Student: Which surface of the target does this binder cover?

Tutor: A mostly helical patch and an adjoining loop on a bacterial molybdopterin oxidoreductase. The binder is a nanobody. All structures and effects on binding here are computed predictions, not laboratory measurements.

Student: The target sequence is: MHVGNYLGLVHGSEERLVDALSKVAEHHQDEPDIYETCQLLAAWSRKHLGHLKPLVQKYKENKNSEPENLENALFHGPRQGSLALLRDLHDLWLLANEVQLCWTVLEQAAQALRDDELERVCQECGNETKRQLAFFLMRIKQAAPQTLVVA

The starting nanobody, numbered sequentially rather than by an antibody scheme, is: DVQLVESGGGLVQAGGSLRLSCAASGFTFSDNSMYWGRQAPGKGREWVSGIYAKTGGLAYASSVKGRFTISRDNAKNTLYLQMNNLKPEDTALYYCAKFPEFNLDPTLGGQFFYWGQGTQVTVSS

The two are predicted to dock like this:
């Protein structure tokens, strides 16, 4: 049983998403919508980490060493130059998609285990991750013409 | 009921100065970051400056840095923009804005900000 491994994966991915959102917000303070919204979205992911804490403990006996081949380093810090905002949003979108997939996989495991608490956490956090994805995609669409055509 | 009312715009010669004001009501002013944006004729809206409540930090667009100064008076619930050494390219409708603390739909992007009606600044050459 590898549920503990996937709980570790989503926990690590949410930690990376919090860090990425915070750093992107700090790097783009001259873009008020990025600065304000990324901080709000980081707070949602911090809340998700809080919900995960008892579940990670509950399934700790089902966890082997977290394989490096399950983790992806999707964010290596804010980017520089004229493409920075578009590429930062791109990196955030990719990272949030990994988080969303983890919630989807864990929801299926929760249903098979008949673990109502885990299922509820996956659904609630997954819904908020979908809203994060929607923001990144919308903001990418806004940034792309200005960045790729005008600049 | 959030209300943002800009004033202080007008016609000025290049090299001149103006001071814009934004009277704010309907929220706890001191707890909120405040921003200036502008929209030139035939162009999209762009951010000009911001003053952040949490950090106290100031932000400026590169095109106005060194010429414009954002400030606030929390006792008067008023945001200011001091504009010096004005250039014809500064001609725009100037808006103040705030981010809603409890915005529930981030997919609307910049539409989430509360915007005032704007004050016209026209810089003649």
């Amino acid at each position: 049983m590898h549920v503990g491994n996937y709980l570790g994966l989503v926990h690590g991915s949410e930690e990376r998403l919090v860090d990425a959102l915070s750093k992107v917000a700090e790097h783009h303070q001259d873009e008020p919508d990025i600065y304000e919204t990324c901080q709000l979205l980081a707070a949602w992911s911090r809340k998700h980490l809080g919900h995960l804490k008892p579940l990670v403990q509950k399934y700790k006996e089902n966890k082997n060493s977290e394989p490096e081949n399950l983790e992806n380093a999707l964010f290596h810090g804010p980017r520089q130059g004229s493409l920075a905002l578009l590429r930062d949003l791109h990196d955030l979108w990719l990272l949030a998609n990994e988080v969303q997939l983890c919630w989807t996989v864990l929801e299926q495991a929760a249903q098979a285990l008949r673990d109502d608490e885990l299922e509820r956490v996956c659904q609630e956090c997954g819904n908020e991750t979908k809203r994060q994805l929607a923001f990144f995609l919308m903001r990418i669409k806004q940034a792309a013409p200005q960045t790729l055509v005008v600049a | 009921d959030v209300q943002l009312v800009e004033s202080g715009g007008g016609l000025v010669q290049a090299g001149g100065s103006l001071r814009l004001s934004c009277a704010a009501s309907g929220f706890t002013f001191s707890d909120n970051s405040m921003y200036w944006g502008r929209q030139a004729p035939g162009k999209g809206r762009e951010w000009v400056s911001g003053i952040y409540a949490k950090t106290g930090g100031l932000a400026y667009a590169s095109s106005v840095k060194g010429r414009f100064t954002i400030s606030r008076d929390n006792a008067k619930n008023t945001l200011y923009l001091q504009m010096n050494n004005l250039k014809p390219e500064d001609t725009a409708l100037y808006y103040c804005a705030k981010f809603p603390e409890f915005n529930l739909d981030p997919t609307l992007g910049g539409q989430f900000f509360y915007w005032g009606q704007g004050t016209q600044v026209t810089v003649s050459s």

Each variant builds on the best design so far, the parent. Suppose the binder gets Leu104Ala and Thr107Ile. What happens to binding?

Tutor: It probably weakens. In the parent's CDR3, the Leu104 backbone hydrogen-bonds to target Arg131, and Thr107 rests against target Ala134. The variant has no reliable pose, so the cause is unclear.

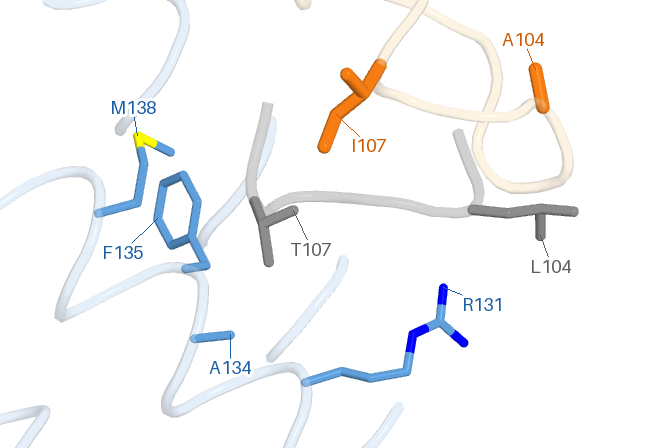
Leu104Ala and Thr107Ile on the parent's pose, old side chains gray and new orange, with target Arg131, Ala134 and Phe135 in blue. Here and below, any dashes link polar atoms that lie close in one sampled model; only those that persist from model to model count as bonds in the text.

Student: Would Tyr35Arg with Leu104Val be preferred over the parent?

Tutor: No, the parent is predicted to bind better. Its CDR1 Tyr35 lies against target Pro32 and Glu36, hydrogen-bonding to the latter. Arginine could pair with glutamate but may miss the ring's fit; the variant's placement is uncertain.

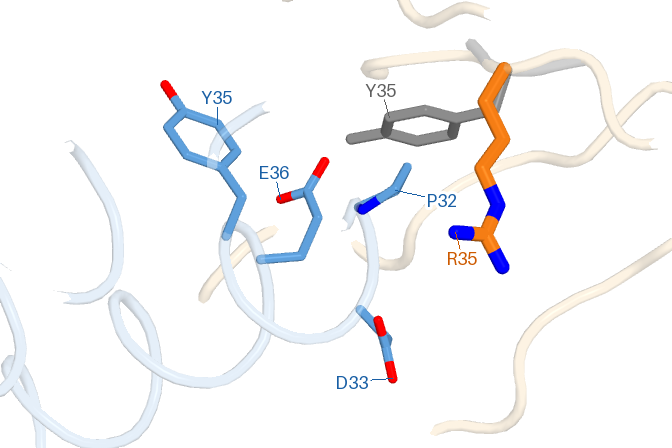
Tyr35Arg on the parent's pose, near target Pro32 and Glu36.

Student: Quick check on Tyr35Gly with Gly110Arg: gain, loss, or wash?

Tutor: A predicted loss, without a dependable pose. Glycine removes the ring and hydroxyl that meet target Pro32 and Glu36, a plausible cost. CDR3's Gly110 has no steady contact to lose, though arginine there may also hurt.

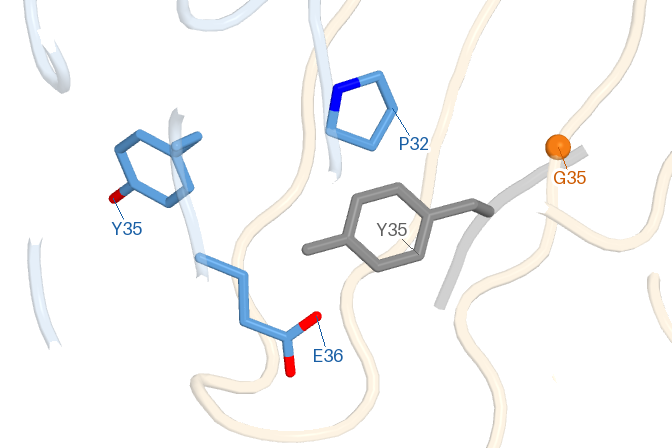
Tyr35Gly beside target Pro32, Tyr35 and Glu36.

Student: Does Tyr52Ala with Asn103Phe bind more tightly?

Tutor: No, modelled binding is weaker. CDR2's Tyr52 hydrogen-bonds to the backbone of target Gln29 and leans on that residue and target Tyr35, a reach alanine lacks. CDR3's Asn103 has no consistent partner in this parent, and the new contacts are unresolved.

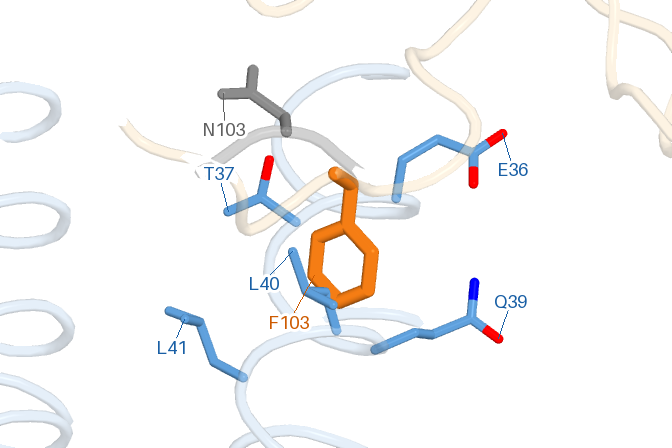
Asn103Phe on the parent's pose, near target Thr37, Leu40 and Leu41.

Student: What's the effect of Tyr52Arg with Thr107Val?

Tutor: Negative, as predicted. The changes replace the ring beside target Gln29 and remove a hydroxyl near target Ala134. With no trustworthy pose, contacts cannot explain the drop.

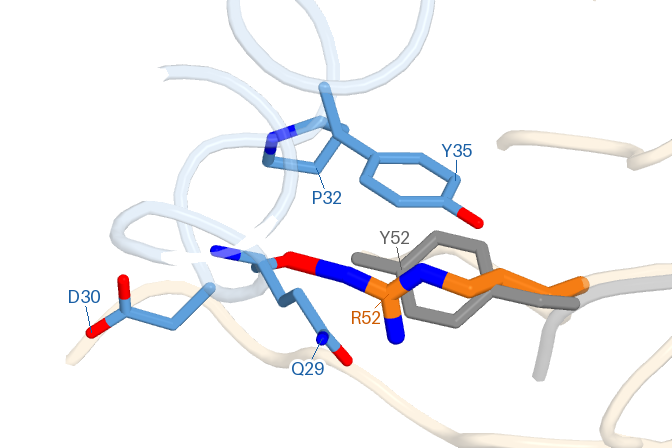
Tyr52Arg beside target Gln29, Asp30 and Tyr35.

Student: Suppose Tyr52Gly and Phe113Arg go in. What happens?

Tutor: Binding probably weakens. CDR3's Phe113 covers target Pro32 and Asp33, so two contacting rings disappear together. Lost packing may matter, but the variant cannot be placed reliably.

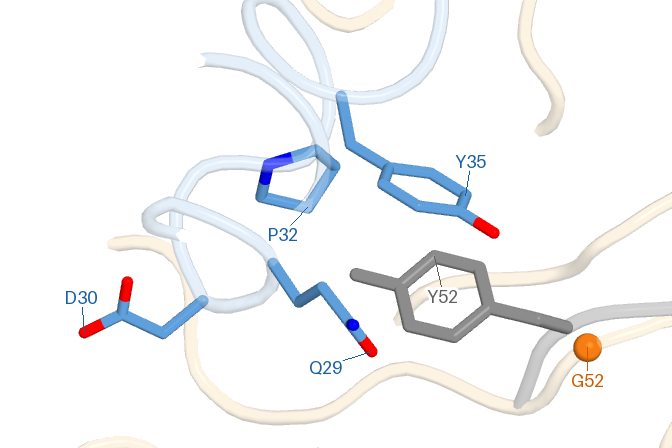
Tyr52Gly on the parent's pose, near target Gln29 and Tyr35.

Student: Would Tyr52Ile with Thr55Leu be preferred?

Tutor: No, the prediction favors the parent. Isoleucine's side chain cannot hydrogen-bond to target Gln29, while CDR2's Thr55 has no stable contact to give up. The pose is uncertain, so blaming that bond is only an inference.

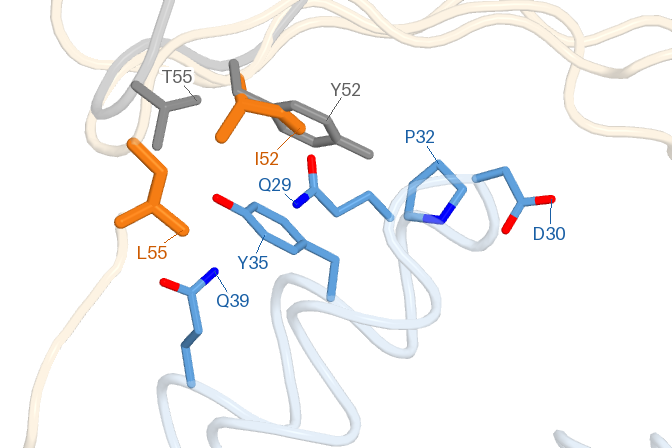
Tyr52Ile and Thr55Leu on the parent's pose, near target Gln29, Tyr35 and Gln39.

Student: Gly57Tyr with Leu104Pro: gain, loss, or wash?

Tutor: A predicted gain, and both carry forward. Where glycine has no steady contact, CDR2's Tyr57 lies against target Gln29 and hydrogen-bonds to Asp30. Pro104 trades the backbone bond to target Arg131 for nonpolar contact with Leu40, and may stiffen CDR3. In the framework, Trp47 reaches target Asp33 and the Tyr60 backbone bonds to target Asp30, while CDR3's Phe99 leaves target Thr37. Neither change earns the credit alone.

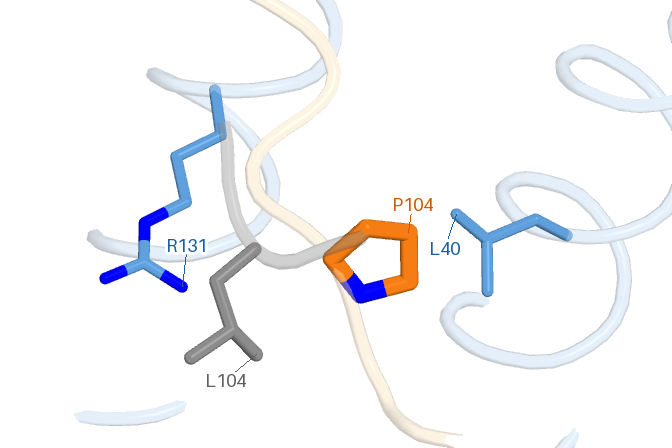
Leu104Pro with target Leu40 and Arg131.

Student: Does Tyr35His with Phe99Tyr bind more tightly than this new parent?

Tutor: No, predicted binding is far weaker. Binder Tyr35 and Phe99 both meet target Glu36, and Phe99 also meets target Leu40. A smaller ring and an added hydroxyl may upset that shared fit, though no firm pose confirms it.

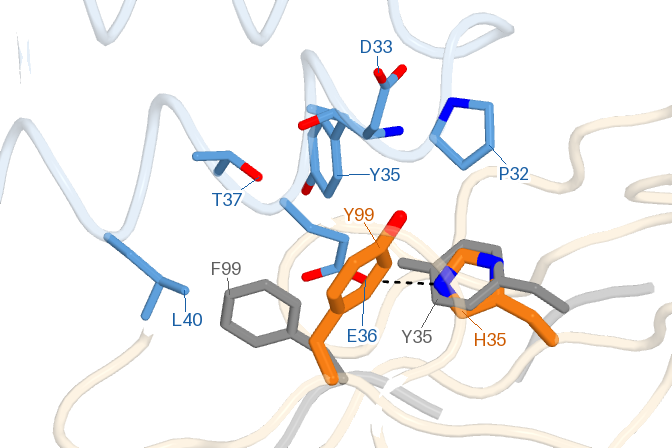
Tyr35His and Phe99Tyr with target Pro32, Glu36 and Leu40.

Student: And the effect of Tyr35Phe with Tyr52Arg?

Tutor: Strongly negative in the prediction. Phenylalanine keeps the ring but lacks the hydroxyl that bonds to target Glu36. That bond may be important, but arginine arrives too, and the new contacts are unknown.

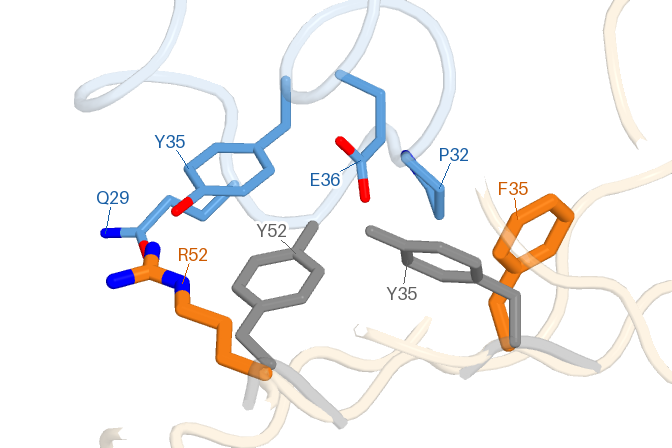
Tyr35Phe and Tyr52Arg on the parent's pose, near target Gln29 and Glu36.

Student: Suppose the binder takes Tyr57Leu and Pro104Ser?

Tutor: Binding probably weakens greatly. Leucine cannot reproduce tyrosine's bond to target Asp30, and serine offers target Leu40 less nonpolar surface than proline. Either could matter; no convincing pose emerges.

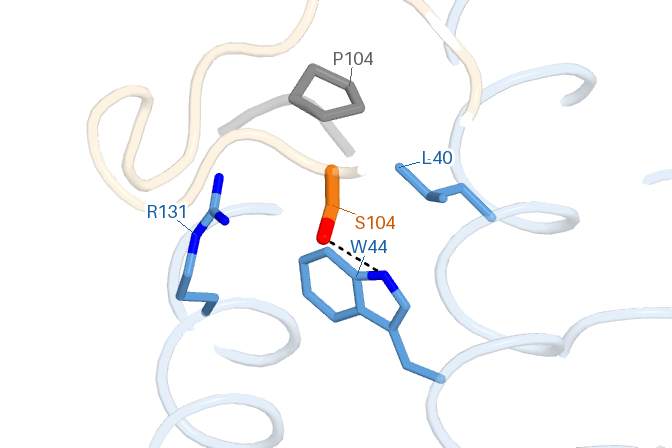
Pro104Ser with target Leu40, Trp44 and Arg131.

Student: Would Ser33Asn with Phe112Leu be preferred?

Tutor: Yes, it is expected to bind better, and it becomes the parent. CDR1's Ser33 only grazes target Glu36, whereas the longer asparagine hydrogen-bonds to it. In CDR3, Leu112 keeps little of phenylalanine's contact with target Thr37, and framework Trp47 loses target Asp33. The new bond may outweigh those losses, though neither change appears alone.

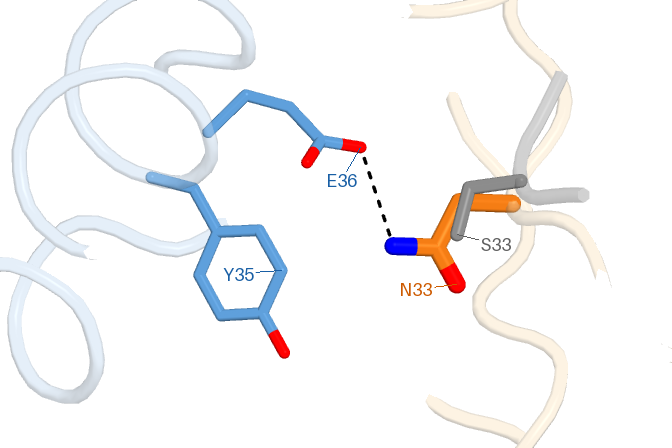
Ser33Asn with target Tyr35 and Glu36.

Student: Tyr57Trp with Phe99Leu: gain, loss, or wash?

Tutor: A large predicted loss. Tryptophan is bulkier and lacks the hydroxyl for target Asp30, while leucine removes the flat ring against target Glu36 and Leu40. Both explanations are tentative without a settled pose.

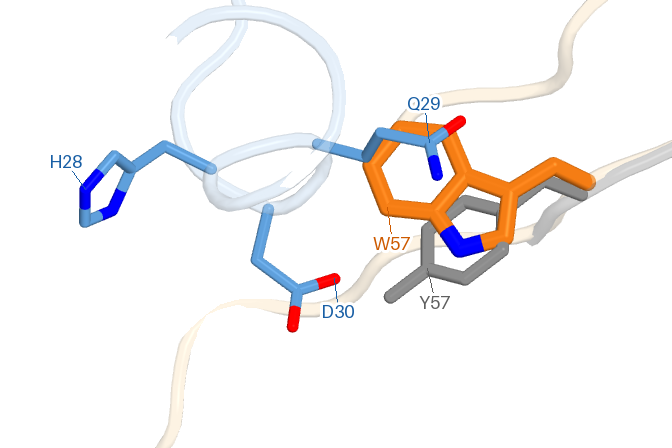
Tyr57Trp on the parent's pose, near target His28, Gln29 and Asp30.

Student: Does Tyr35His with Pro106Trp bind more tightly?

Tutor: No, computed binding is weaker. CDR3's Pro106 sits against target Leu41 and Trp44. Tryptophan keeps those, adds target Thr37, Arg131, Phe135 and Met138, and bonds to that arginine's backbone. His35 still bonds to target Glu36 but leaves Pro32, while binder Ala59 and Tyr60 lose target Asp30. Broader contact on the helices may come at the expense of the target's loop.

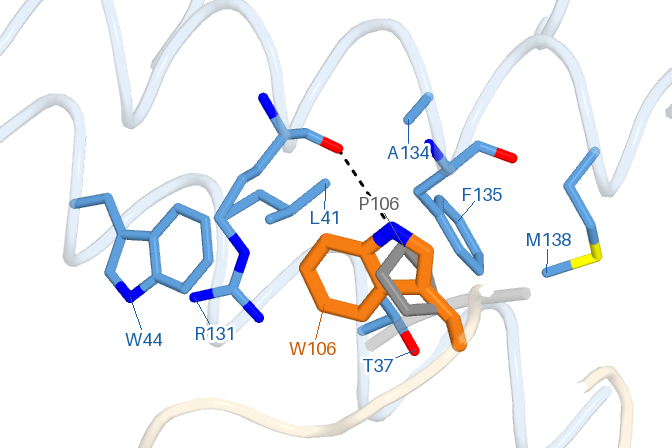
Pro106Trp, with the parent laid onto the new pose, near target Leu41, Trp44, Arg131 and Phe135.

Student: What about Tyr52Arg with Thr107Val on this parent?

Tutor: Neutral, by prediction, so the parent stays. Arg52 keeps the bond to target Gln29's backbone and adds hydrogen bonds to target Gln29 and Tyr35. Val107 still meets target Ala134, but binder Tyr60 loses its bond to target Asp30. The same pair sets the starting design back, so context appears to matter.

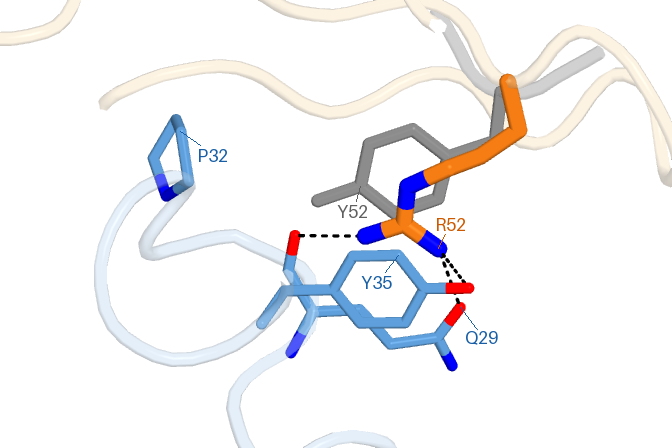
Tyr52Arg with target Gln29, Pro32 and Tyr35.

Student: Suppose Tyr52His and Phe102Gly are introduced?

Tutor: Binding likely improves, and both are kept. His52 stays against target Gln29 and Tyr35, bonding to the glutamine's side chain instead of its backbone. In CDR3, Phe102 has no steady contact, Gly102 just brushes target Leu40, and Phe113 gains target Pro32. A compact polar ring may fit better, or shedding an idle one may help CDR3 settle.

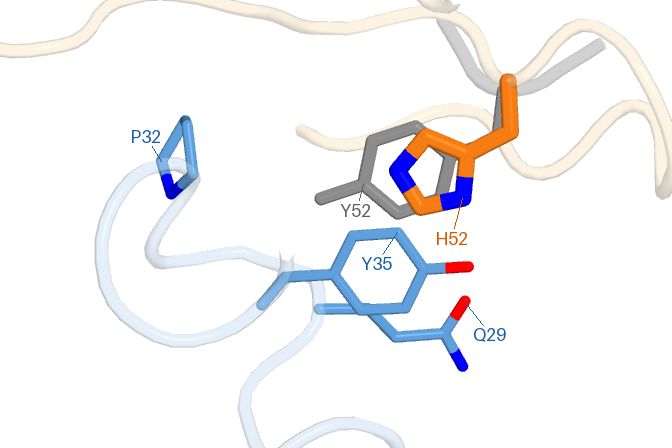
Tyr52His with target Gln29, Pro32 and Tyr35.

Student: Would Tyr35His with Thr107Asp be preferred?

Tutor: No, the parent is predicted to bind far better. His35 again holds target Glu36 but loses Pro32. Asp107 gives up threonine's contact with target Ala134 and scarcely reaches Arg131. Binder Pro106 also loses target Leu41, and binder Phe113 loses target Asp33. A charge may suit that nonpolar alanine poorly, though histidine could share the blame.

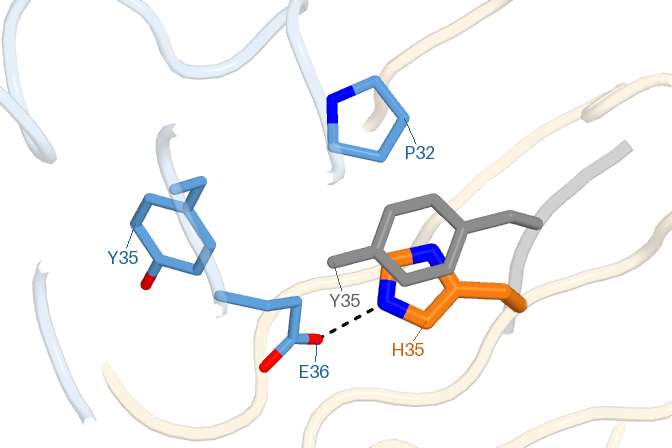
Tyr35His with target Pro32, Tyr35 and Glu36.

Student: Which design ranks best overall?

Tutor: The one carrying Ser33Asn, Tyr52His, Gly57Tyr, Phe102Gly, Leu104Pro and Phe112Leu. Its modelled interface is confident, and its predicted binding is far better than the start's. Its sequence is: DVQLVESGGGLVQAGGSLRLSCAASGFTFSDNNMYWGRQAPGKGREWVSGIHAKTGYLAYASSVKGRFTISRDNAKNTLYLQMNNLKPEDTALYYCAKFPEGNPDPTLGGQLFYWGQGTQVTVSS

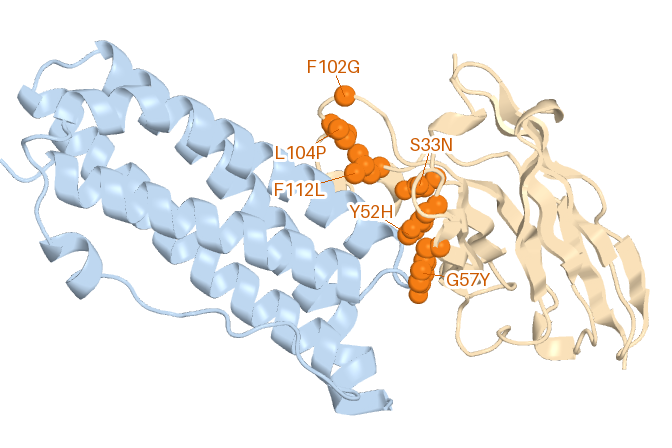
The final complex, target pale blue and binder pale orange, with side chains that differ from the start as orange spheres.

Student: So what does this target want from a binder?

Tutor: The predictions favor hydrogen-bond donors, mostly on rings, facing its polar patch: binder Tyr35 and Asn33 for target Glu36, binder Tyr57 for target Asp30, and binder His52 for target Gln29, where arginine is tolerated in one setting. Binder Trp47 and Phe113 add aromatic cover for target Pro32.

Along the helices, they favor binder Phe99 and Pro104 against target Leu40, binder Asn103 and Pro106 against target Trp44, and a small uncharged residue at binder position 107 beside target Ala134.

Since changes come in pairs, individual roles remain inferences. Still, the predictions argue against replacing binder Tyr35, Tyr57 or Phe99, putting a tiny or aliphatic residue at 52 or aspartate at 107, and assuming that more contact means a better design.